Designing a nanobody against a DUF6881 protein

The target is a DUF6881 domain-containing protein from Actinoplanes xinjiangensis: MSKVNRFERSVANIVEHWRLLWHNDDPDCPVEAFYELGDDGYETRKVHIFRDGRHDYADETRWTEDTELGDQRVEEEDKESTPELEMMRVSSEQFNTAWCRAREWSQ

The starting nanobody, numbered sequentially along its chain: QVQLQESGGGLVQAGGSLRLSCAVSGIIRGFFPMYWYRQAPGKQRELVAIISHKGRTNYADSAKGRFTISRDNTKNTVYLQMDNLKPEDTAVYYCNAFNLIYHYWGQGTQVTVSS

Predicted structure:
């Protein structure tokens, strides 16, 4: 079942890009991600980067078994780093580099 | 929207067993490692068990050998089988899903172990 709230959100202006590093020992989880937020606080694009270097991505119209946009607003406390999860604001250019790489990965 | 609902808690005598369930409503695609945490009165919330989206498990030392986390993706449910329960296991048990950015929490289910 599609998540109605994600598909019914109004068009948002793009306002933020984030990079995160997840320090974990799980071979099944990503180790790095990039995400793009609209001004309503919802994700509009996302890249996951896995331990073997695989890039995967999602947007509002496509997703994979490994990567899908979240369905909750990203709040300020969600952007705080922890010892296991480094959060870094990045430029749109840095995000787009990762995005384009992910788009090419499945070629 | 993803929501988590725990069930299966209750009162049990020491040495007994309980099976907790965490029903996940909504469709979860992507990696969503699932966690069981517990919090006893006056104590900090502590991790009990982890199961990855591909089924790999890890346990806190207090749970090893007595507790088993599992998942059934056809029922969209995560379980915590708790055997040989001790009074020290008395707590509210929470399931948690993490999608790298935010945590989804259930409301918790009370487990009480009497001697």
């Amino acid at each position: 079942m599609s998540k109605v709230n994600r598909f019914e959100r109004s068009v948002a202006n793009i306002v933020e890009h984030w990079r995160l590093l997840w320090h974990n020992d799980d071979p099944d989880c990503p180790v790095e991600a990039f995400y793009e937020l609209g001004d309503d606080g919802y994700e509009t694009r996302k890249v996951h980067i896995f331990r073997d270097g695989r890039h995967d991505y999602a947007d509002e119209t496509r997703w994979t078994e490994d990567t899908e946009l979240g369905d909750q607003r990203v709040e300020e406390e969600d952007k705080e780093s922890t010892p296991e999860l480094e959060m870094m604001r990045v430029s749109s250019e840095q995000f787009n580099t990762a995005w384009c790489r992910a788009r090419e990965w499945s070629q | 929207q993803v929501q988590l609902q725990e069930s299966g808690g209750g009162l049990v005598q020491a040495g007994g067993s309980l099976r907790l369930s965490c029903a996940v409503s909504g469709i979860i695609r992507g990696f969503f490692p699932m966690y069981w945490y517990r919090q006893a009165p006056g104590k900090q919330r502590e991790l009990v068990a982890i199961i990855s989206h591909k089924g790999r498990t890890n346990y806190a030392d207090s749970a090893k050998g007595r507790f088993t986390i599992s998942r059934d993706n056809t029922k969209n449910t995560v379980y915590l089988q708790m055997d040989n329960l001790k009074p020290e296991d008395t707590a509210v048990y929470y399931c948690n899903a993490f999608n790298l950015i935010y945590h989804y929490w259930g409301q918790g289910t009370q487990v009480t172990v009497s001697s």

All structures and binding outcomes here are computer predictions rather than measurements.

Trial 1. The nanobody receives p.Phe31Arg in CDR1 and p.Ile101Pro, p.Tyr102Arg and p.His103Arg in CDR3. On the target, Phe31 packs against Trp22, Cys29, Pro30 and His48, Ile101 against Tyr35, Glu43 and Val74, and Tyr102 against Gly70, Gln72 and Val74; His103 has no steady partner. Computed binding goes up, and this design becomes the baseline. Pro101 keeps the target's Tyr35 and Val74, Arg102 forms a salt bridge with Asp78, and Arg31 and Arg103 graze Glu65 and Asp78, respectively. Positive charge plausibly suits this acidic surface, though no single replacement can take the credit.

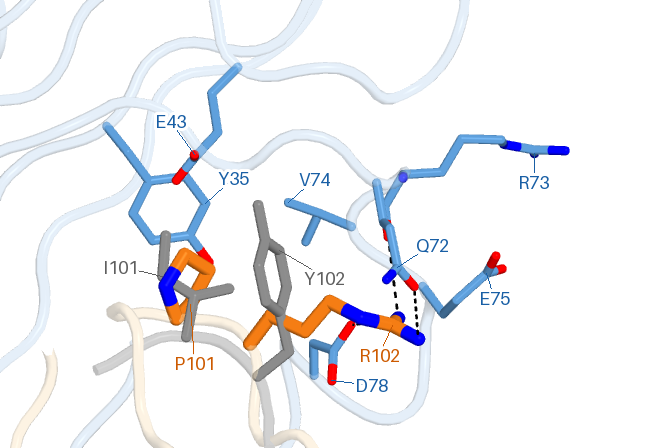
The p.Tyr102Arg and p.Ile101Pro sites near target Tyr35, Gln72, Val74 and Asp78, with old side chains gray, new ones orange and target residues blue. Throughout, dashed lines are the polar contacts of just the one model drawn; the discussion ignores those that don't recur across predictions.

Trial 2. The replacement p.Leu100Pro alters a CDR3 leucine that rests on the target's Leu20, Trp22 and Pro30 and hydrogen-bonds through its backbone to Lys46. The change is predicted to be harmless but no help, so the baseline stays. Proline loses Pro30 while keeping the other partners, which may be enough in this design.

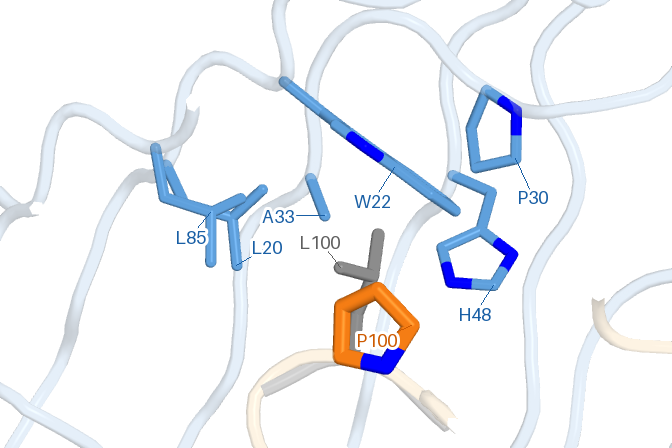
The p.Leu100Pro site with target Leu20, Trp22 and Pro30.

Trial 3. This variant combines p.Ile27His, p.Gly30Tyr, p.Asn58Tyr and p.Pro101Gly. Ile27 and Asn58 make no lasting contact, Gly30's backbone bonds to the target's Glu68, and Pro101 sits against the target's Tyr35 and Val74. The design ranks far worse and is dropped. The model cannot place it reliably, so there are no new contacts to read. Glycine might loosen CDR3, or tyrosine might crowd CDR1, but these are guesses.

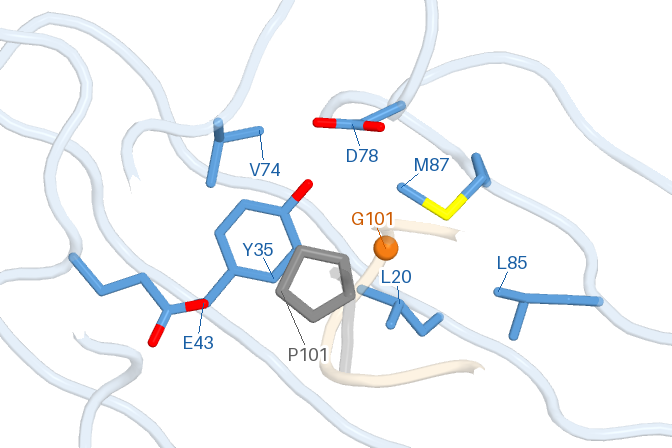
The p.Pro101Gly site with target Tyr35, Glu43 and Val74.

Trial 4. Next come p.Ser52Asn in CDR2 and p.Phe98Leu in CDR3. Ser52 hydrogen-bonds to the target's Asp28, while Phe98 lies against Trp22 and Leu85. The modelled interaction gets much stronger, making this the new baseline. Asn52 now bonds to Asp26 as well as Asp28, and Leu98 keeps the phenylalanine's partners. The longer reach of the amide is an appealing explanation, but leucine may also fit better, and the trial does not separate them.

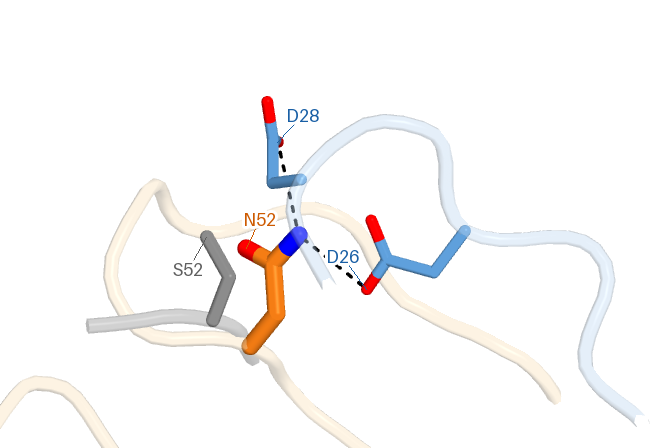
The p.Ser52Asn site with target Asp26 and Asp28.

Trial 5. The replacements are p.Pro33Lys, p.Leu98Asp, p.Leu100Thr and p.Pro101Ile. All the old residues pack on the target: Pro33 on Trp22 and Cys29, Leu98 on Trp22 and Leu85, Leu100 on Leu20, Trp22 and Leu85, and Pro101 on Tyr35 and Val74. The predicted effect is strongly negative, and the baseline is kept. No trustworthy binding arrangement emerges. Surrounding the target's Trp22 with charged and polar groups probably spoils a hydrophobic contact area.

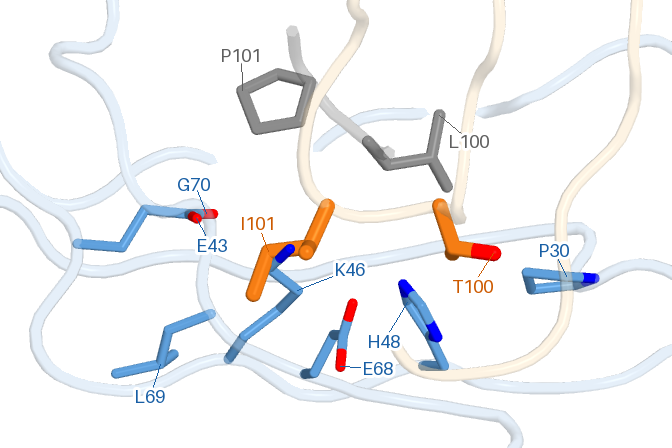
The p.Pro101Ile and p.Leu100Thr sites, with the variant laid onto the earlier design's pose, near target Glu43, Lys46 and His48.

Trial 6. On its own, p.Leu98Asn swaps out the leucine touching the target's Trp22 and Leu85. Computed binding goes down, so leucine stays. Asn98 only brushes Trp22 and loses Leu85. Since the two side chains are similar in size, the likely problem is putting a polar amide against a nonpolar surface.

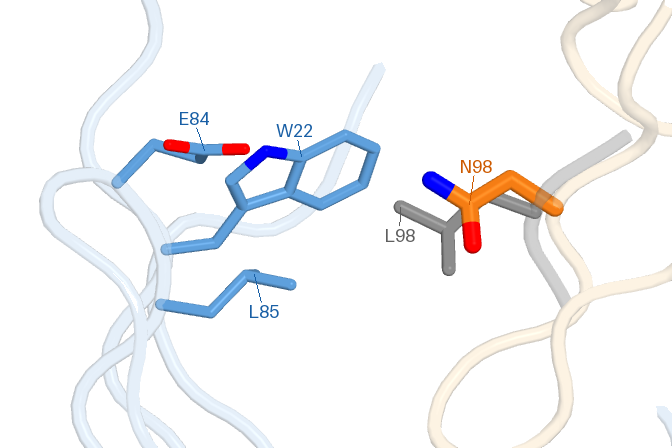
The p.Leu98Asn site with target Trp22, Glu84 and Leu85.

Trial 7. In CDR1, p.Ile28Thr changes a residue with no consistent hold on the target. It is predicted to be helpful and joins the baseline. Thr28 hydrogen-bonds to the target's Glu68, while the nanobody's Arg29 gains a backbone bond to Glu68 and its Arg31 bonds to the backbone of Glu65. Threonine retains isoleucine's branched shape and adds a hydroxyl, which seems to settle CDR1 against this acidic loop.

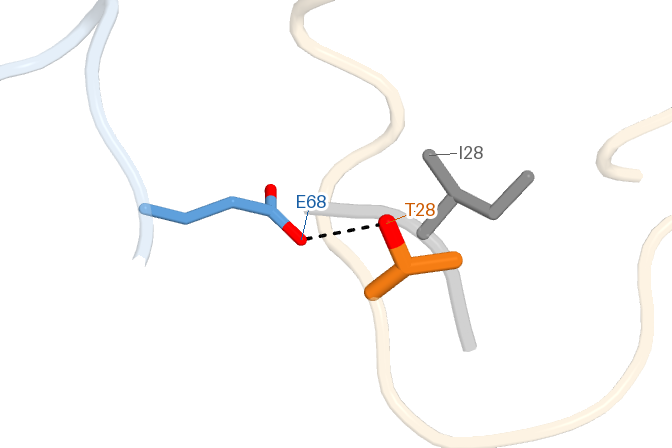
The p.Ile28Thr site with target Glu68.

Trial 8. Here p.Tyr35Asp is paired with p.Arg103Pro. The nanobody's Tyr35 lightly touches the target's Trp22 and Glu84, and Arg103 now has a salt bridge with Glu84. The pair ranks far worse and is discarded. Asp35 finds no partner, Pro103 just skims Asp78, and the nanobody's Arg31 loses its hold on Glu65. Removing a positive charge and adding a negative one near Glu84 may be to blame, as may proline's constraint on the backbone.

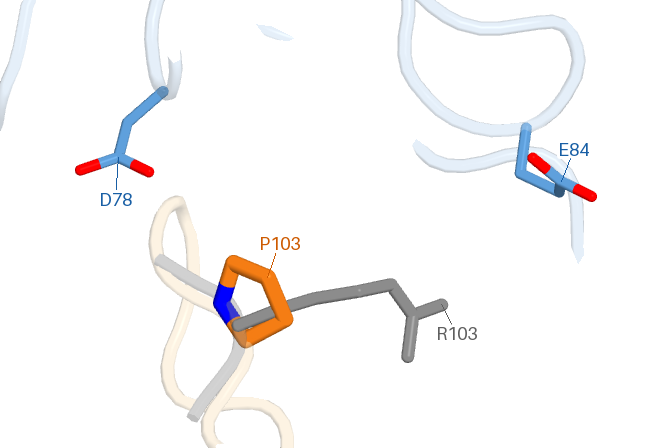
The p.Arg103Pro site with target Asp78 and Glu84.

Trial 9. The replacement p.Leu100Pro returns on the current baseline, where Leu100 touches the target's Leu20, Trp22 and Leu85 and bonds through its backbone to Lys46. This time the modelled interaction gets weaker, and leucine is retained. Proline loses Leu85 but keeps the rest. Trial 2 cost it Pro30 instead, with no penalty, so the value of leucine's reach appears to depend on the surrounding design.

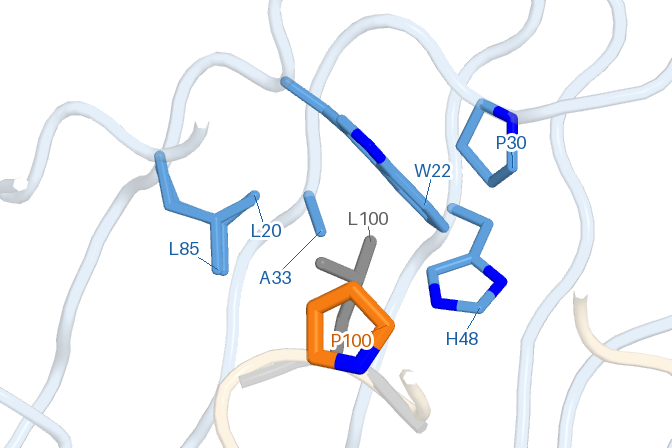
The p.Leu100Pro site with target Leu20, Trp22 and Leu85.

Trial 10. In CDR2, p.Arg56Met replaces an arginine that forms salt bridges with the target's Asp26 and Asp28 and leans on Pro27. The change is predicted to be harmful and is not kept. Methionine still rests on Pro27, but the salt bridges are gone, as is a bond from the nanobody's Asn99 to the backbone of Glu68. A long side chain apparently cannot stand in for the charge.

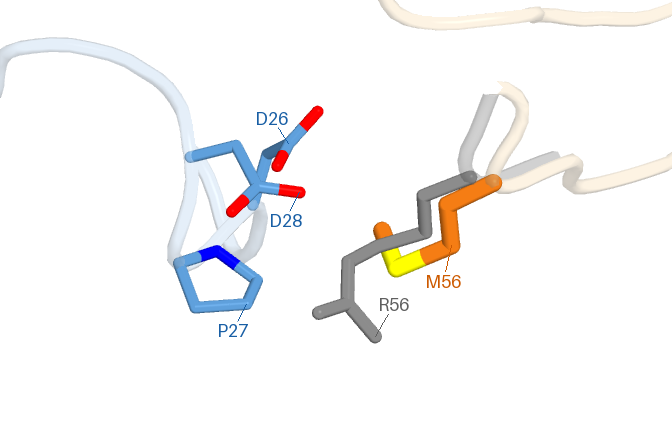
The p.Arg56Met site with target Asp26, Pro27 and Asp28.

Trial 11. This trial joins p.Arg29Ile with p.Asn52Arg. Arg29 packs on the target's Trp63 and Glu68 and bonds to the backbone of Glu65 and Thr67; Asn52 bonds to Asp26 and Asp28. Computed binding falls sharply, leaving the baseline in place. Ile29 has no stable contact, and neighbouring Thr28 and Arg31 lose hydrogen bonds. Arg52 gives up the target's Asp26 and forms a salt bridge with Asp66, which seemingly cannot offset the loosening of CDR1.

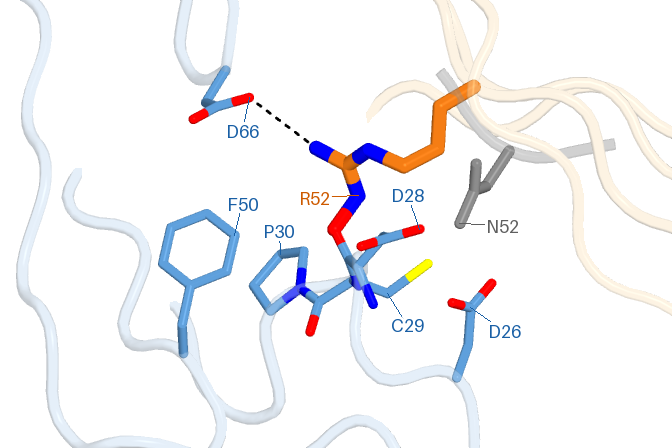
The p.Asn52Arg site with target Asp26, Asp28 and Asp66.

Trial 12. The nanobody takes p.Asn52Arg, p.Leu98Gln, p.Asn99Asp and p.Leu100Pro. Asn52 holds the target's Asp26 and Asp28, the leucines cover the patch around Trp22 and Leu85, and Asn99 bonds to Lys46 and the backbone of Glu68. The predicted effect is heavily negative, so none is carried forward. The nanobody shifts on the target. Arg52 pairs with Asp26 and Pro100 still packs, but Gln98 makes only glancing contact and Asp99 detaches. Weakening neighbouring CDR3 anchors together probably contributes.

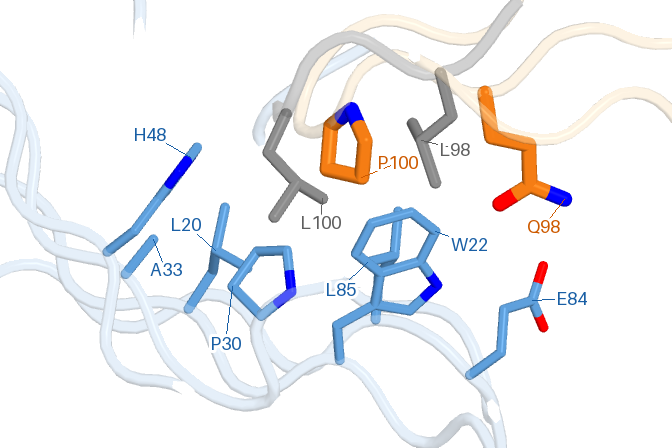
The p.Leu100Pro and p.Leu98Gln sites with target Leu20, Trp22 and Leu85.

Trial 13. With p.Arg102Ser, CDR3 gives up an arginine that bonds to the target's Gln72 and the backbone of Arg73 and forms a salt bridge with Asp78. The design ranks about the same, and the baseline is unchanged. Serine makes only faint contacts, but the nanobody's Arg103 gains a backbone bond to Gln72 and its Tyr104 bonds to Asp71. These may compensate, suggesting that Arg102 matters less than its contacts imply.

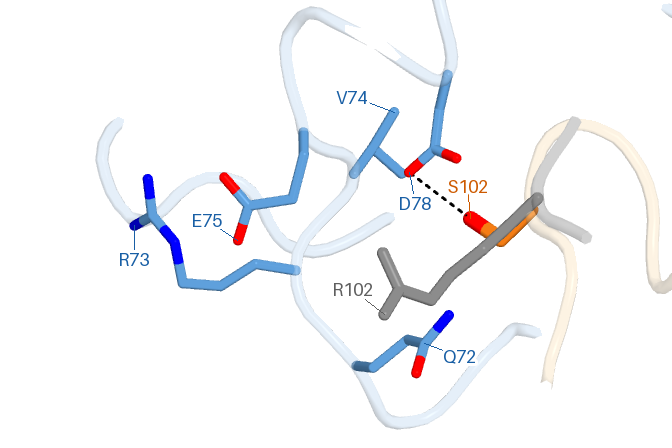
The p.Arg102Ser site with target Gln72, Arg73 and Asp78.

Trial 14. Now p.Arg29Phe accompanies p.Leu100Pro. Arg29 grips the target loop from Trp63 to Glu68, and Leu100 sits on Leu20, Trp22 and Leu85. The modelled interaction gets much weaker, and the variant is set aside. Pro100 keeps that packing, although its backbone bond moves from the target's Lys46 to its Tyr35. Phe29 makes no steady contact. As in trial 11, losing arginine's hydrogen bonds is a likely cost, though proline may share the blame.

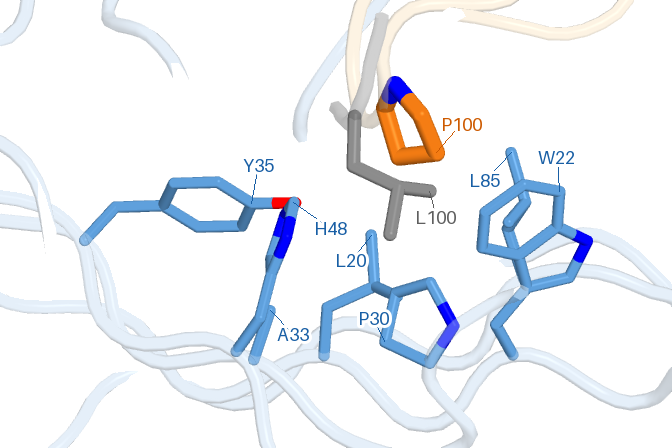
The p.Leu100Pro site with target Leu20, Trp22, Tyr35 and Leu85.

Trial 15. This set comprises p.Gly30Ser, p.His53Ser, p.Asn99Asp and p.Arg102Tyr. Gly30 grazes the target's Glu68, His53 packs on Asp28, Asn99 links Lys46 and Glu68, and Arg102 engages Gln72, Arg73 and Asp78. The combination is predicted to be very harmful and is dropped. Tyr102 packs on the target's Glu43, Gly70, Gln72 and Val74, but Ser30, Ser53 and Asp99 lack steady partners. Aspartate cannot donate asparagine's side-chain hydrogen bonds, which may explain part of the loss.

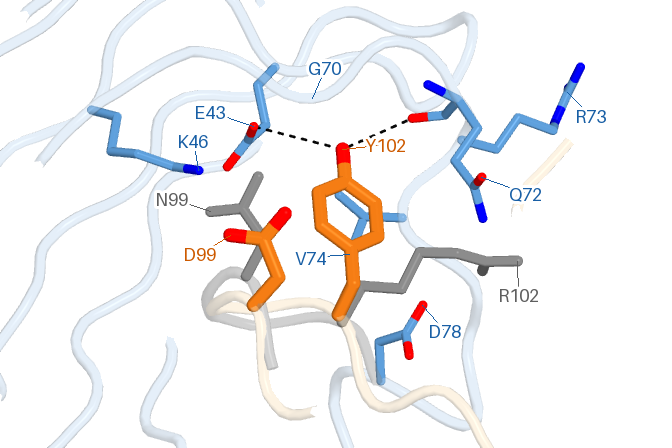
The p.Arg102Tyr and p.Asn99Asp sites with target Glu43, Lys46, Gln72 and Val74.

Trial 16. The replacements are p.Arg31Leu, p.Tyr35Phe, p.Pro101Arg and p.Arg102Met. Arg31 now forms salt bridges with the target's Glu65 and Asp66, and the nanobody's Tyr35 brushes Trp22 and Glu84. Pro101 packs on the target's Tyr35 and Val74, and Arg102 pairs with Asp78. Computed binding drops steeply, so the baseline stands. The nanobody moves: Leu31 turns to Trp22 and Pro30, Phe35 loses contact and Met102 hardly reaches Asp78. Arg101 gains a salt bridge with Glu43 but lies near the positive Lys46. That repulsion and the lost Arg31 bridges are plausible causes.

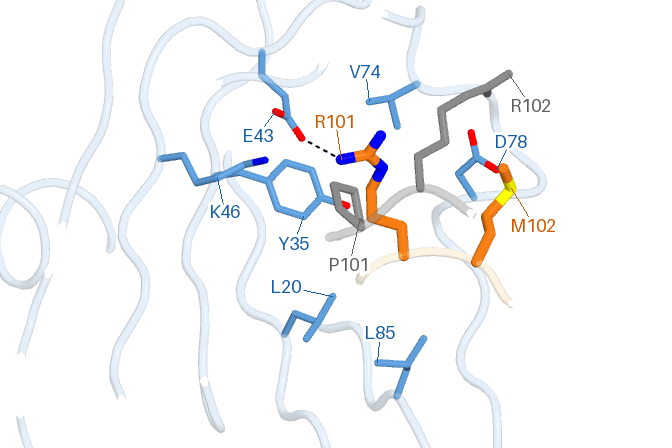
The p.Pro101Arg and p.Arg102Met sites with target Tyr35, Glu43, Lys46 and Asp78.

The best design overall comes from trial 7. It carries p.Ile28Thr, p.Phe31Arg, p.Ser52Asn, p.Phe98Leu, p.Ile101Pro, p.Tyr102Arg and p.His103Arg, and it ranks far better than the start, with a confidently predicted interface.

Its sequence is: QVQLQESGGGLVQAGGSLRLSCAVSGITRGRFPMYWYRQAPGKQRELVAIINHKGRTNYADSAKGRFTISRDNTKNTVYLQMDNLKPEDTAVYYCNALNLPRRYWGQGTQVTVSS

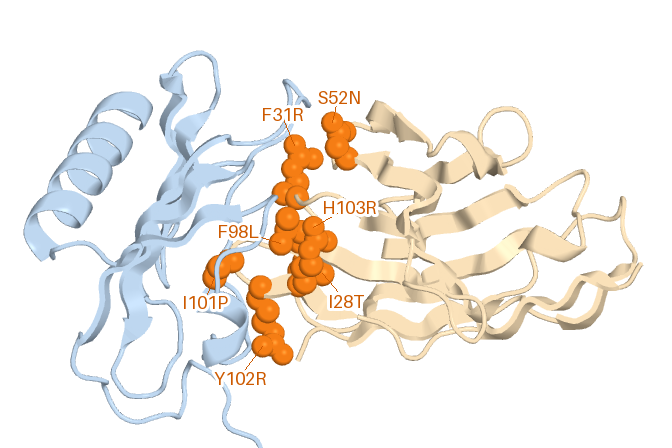
The final complex, with the target pale blue, the nanobody pale orange and side chains that differ from the start as orange spheres.

Against this target, the predictions favor a hydrophobic centre flanked by hydrogen-bond donors and positive charges. At the centre, the nanobody's Leu98 and Leu100 cover the target's Leu20, Trp22 and Leu85, supported by Pro33 and Pro101, while Asn99 bonds to Lys46 and Glu68. On one flank, the nanobody's Thr28, Arg29 and Arg31 hold the acidic loop around Glu65 and Glu68. On another, its Asn52 and Arg56 meet the target's Asp26 and Asp28. Nanobody position 102 is more forgiving, accepting serine as well as arginine.

Single replacements argue against a polar side chain at nanobody position 98, losing the charge at 56 and, in the final design, proline at 100. With less certainty, since they appear only in combinations, the predictions also disfavor hydrophobic residues at 29, aspartate at 35 or 99, and arginine at 52 or 101, even when that arginine gains a salt bridge.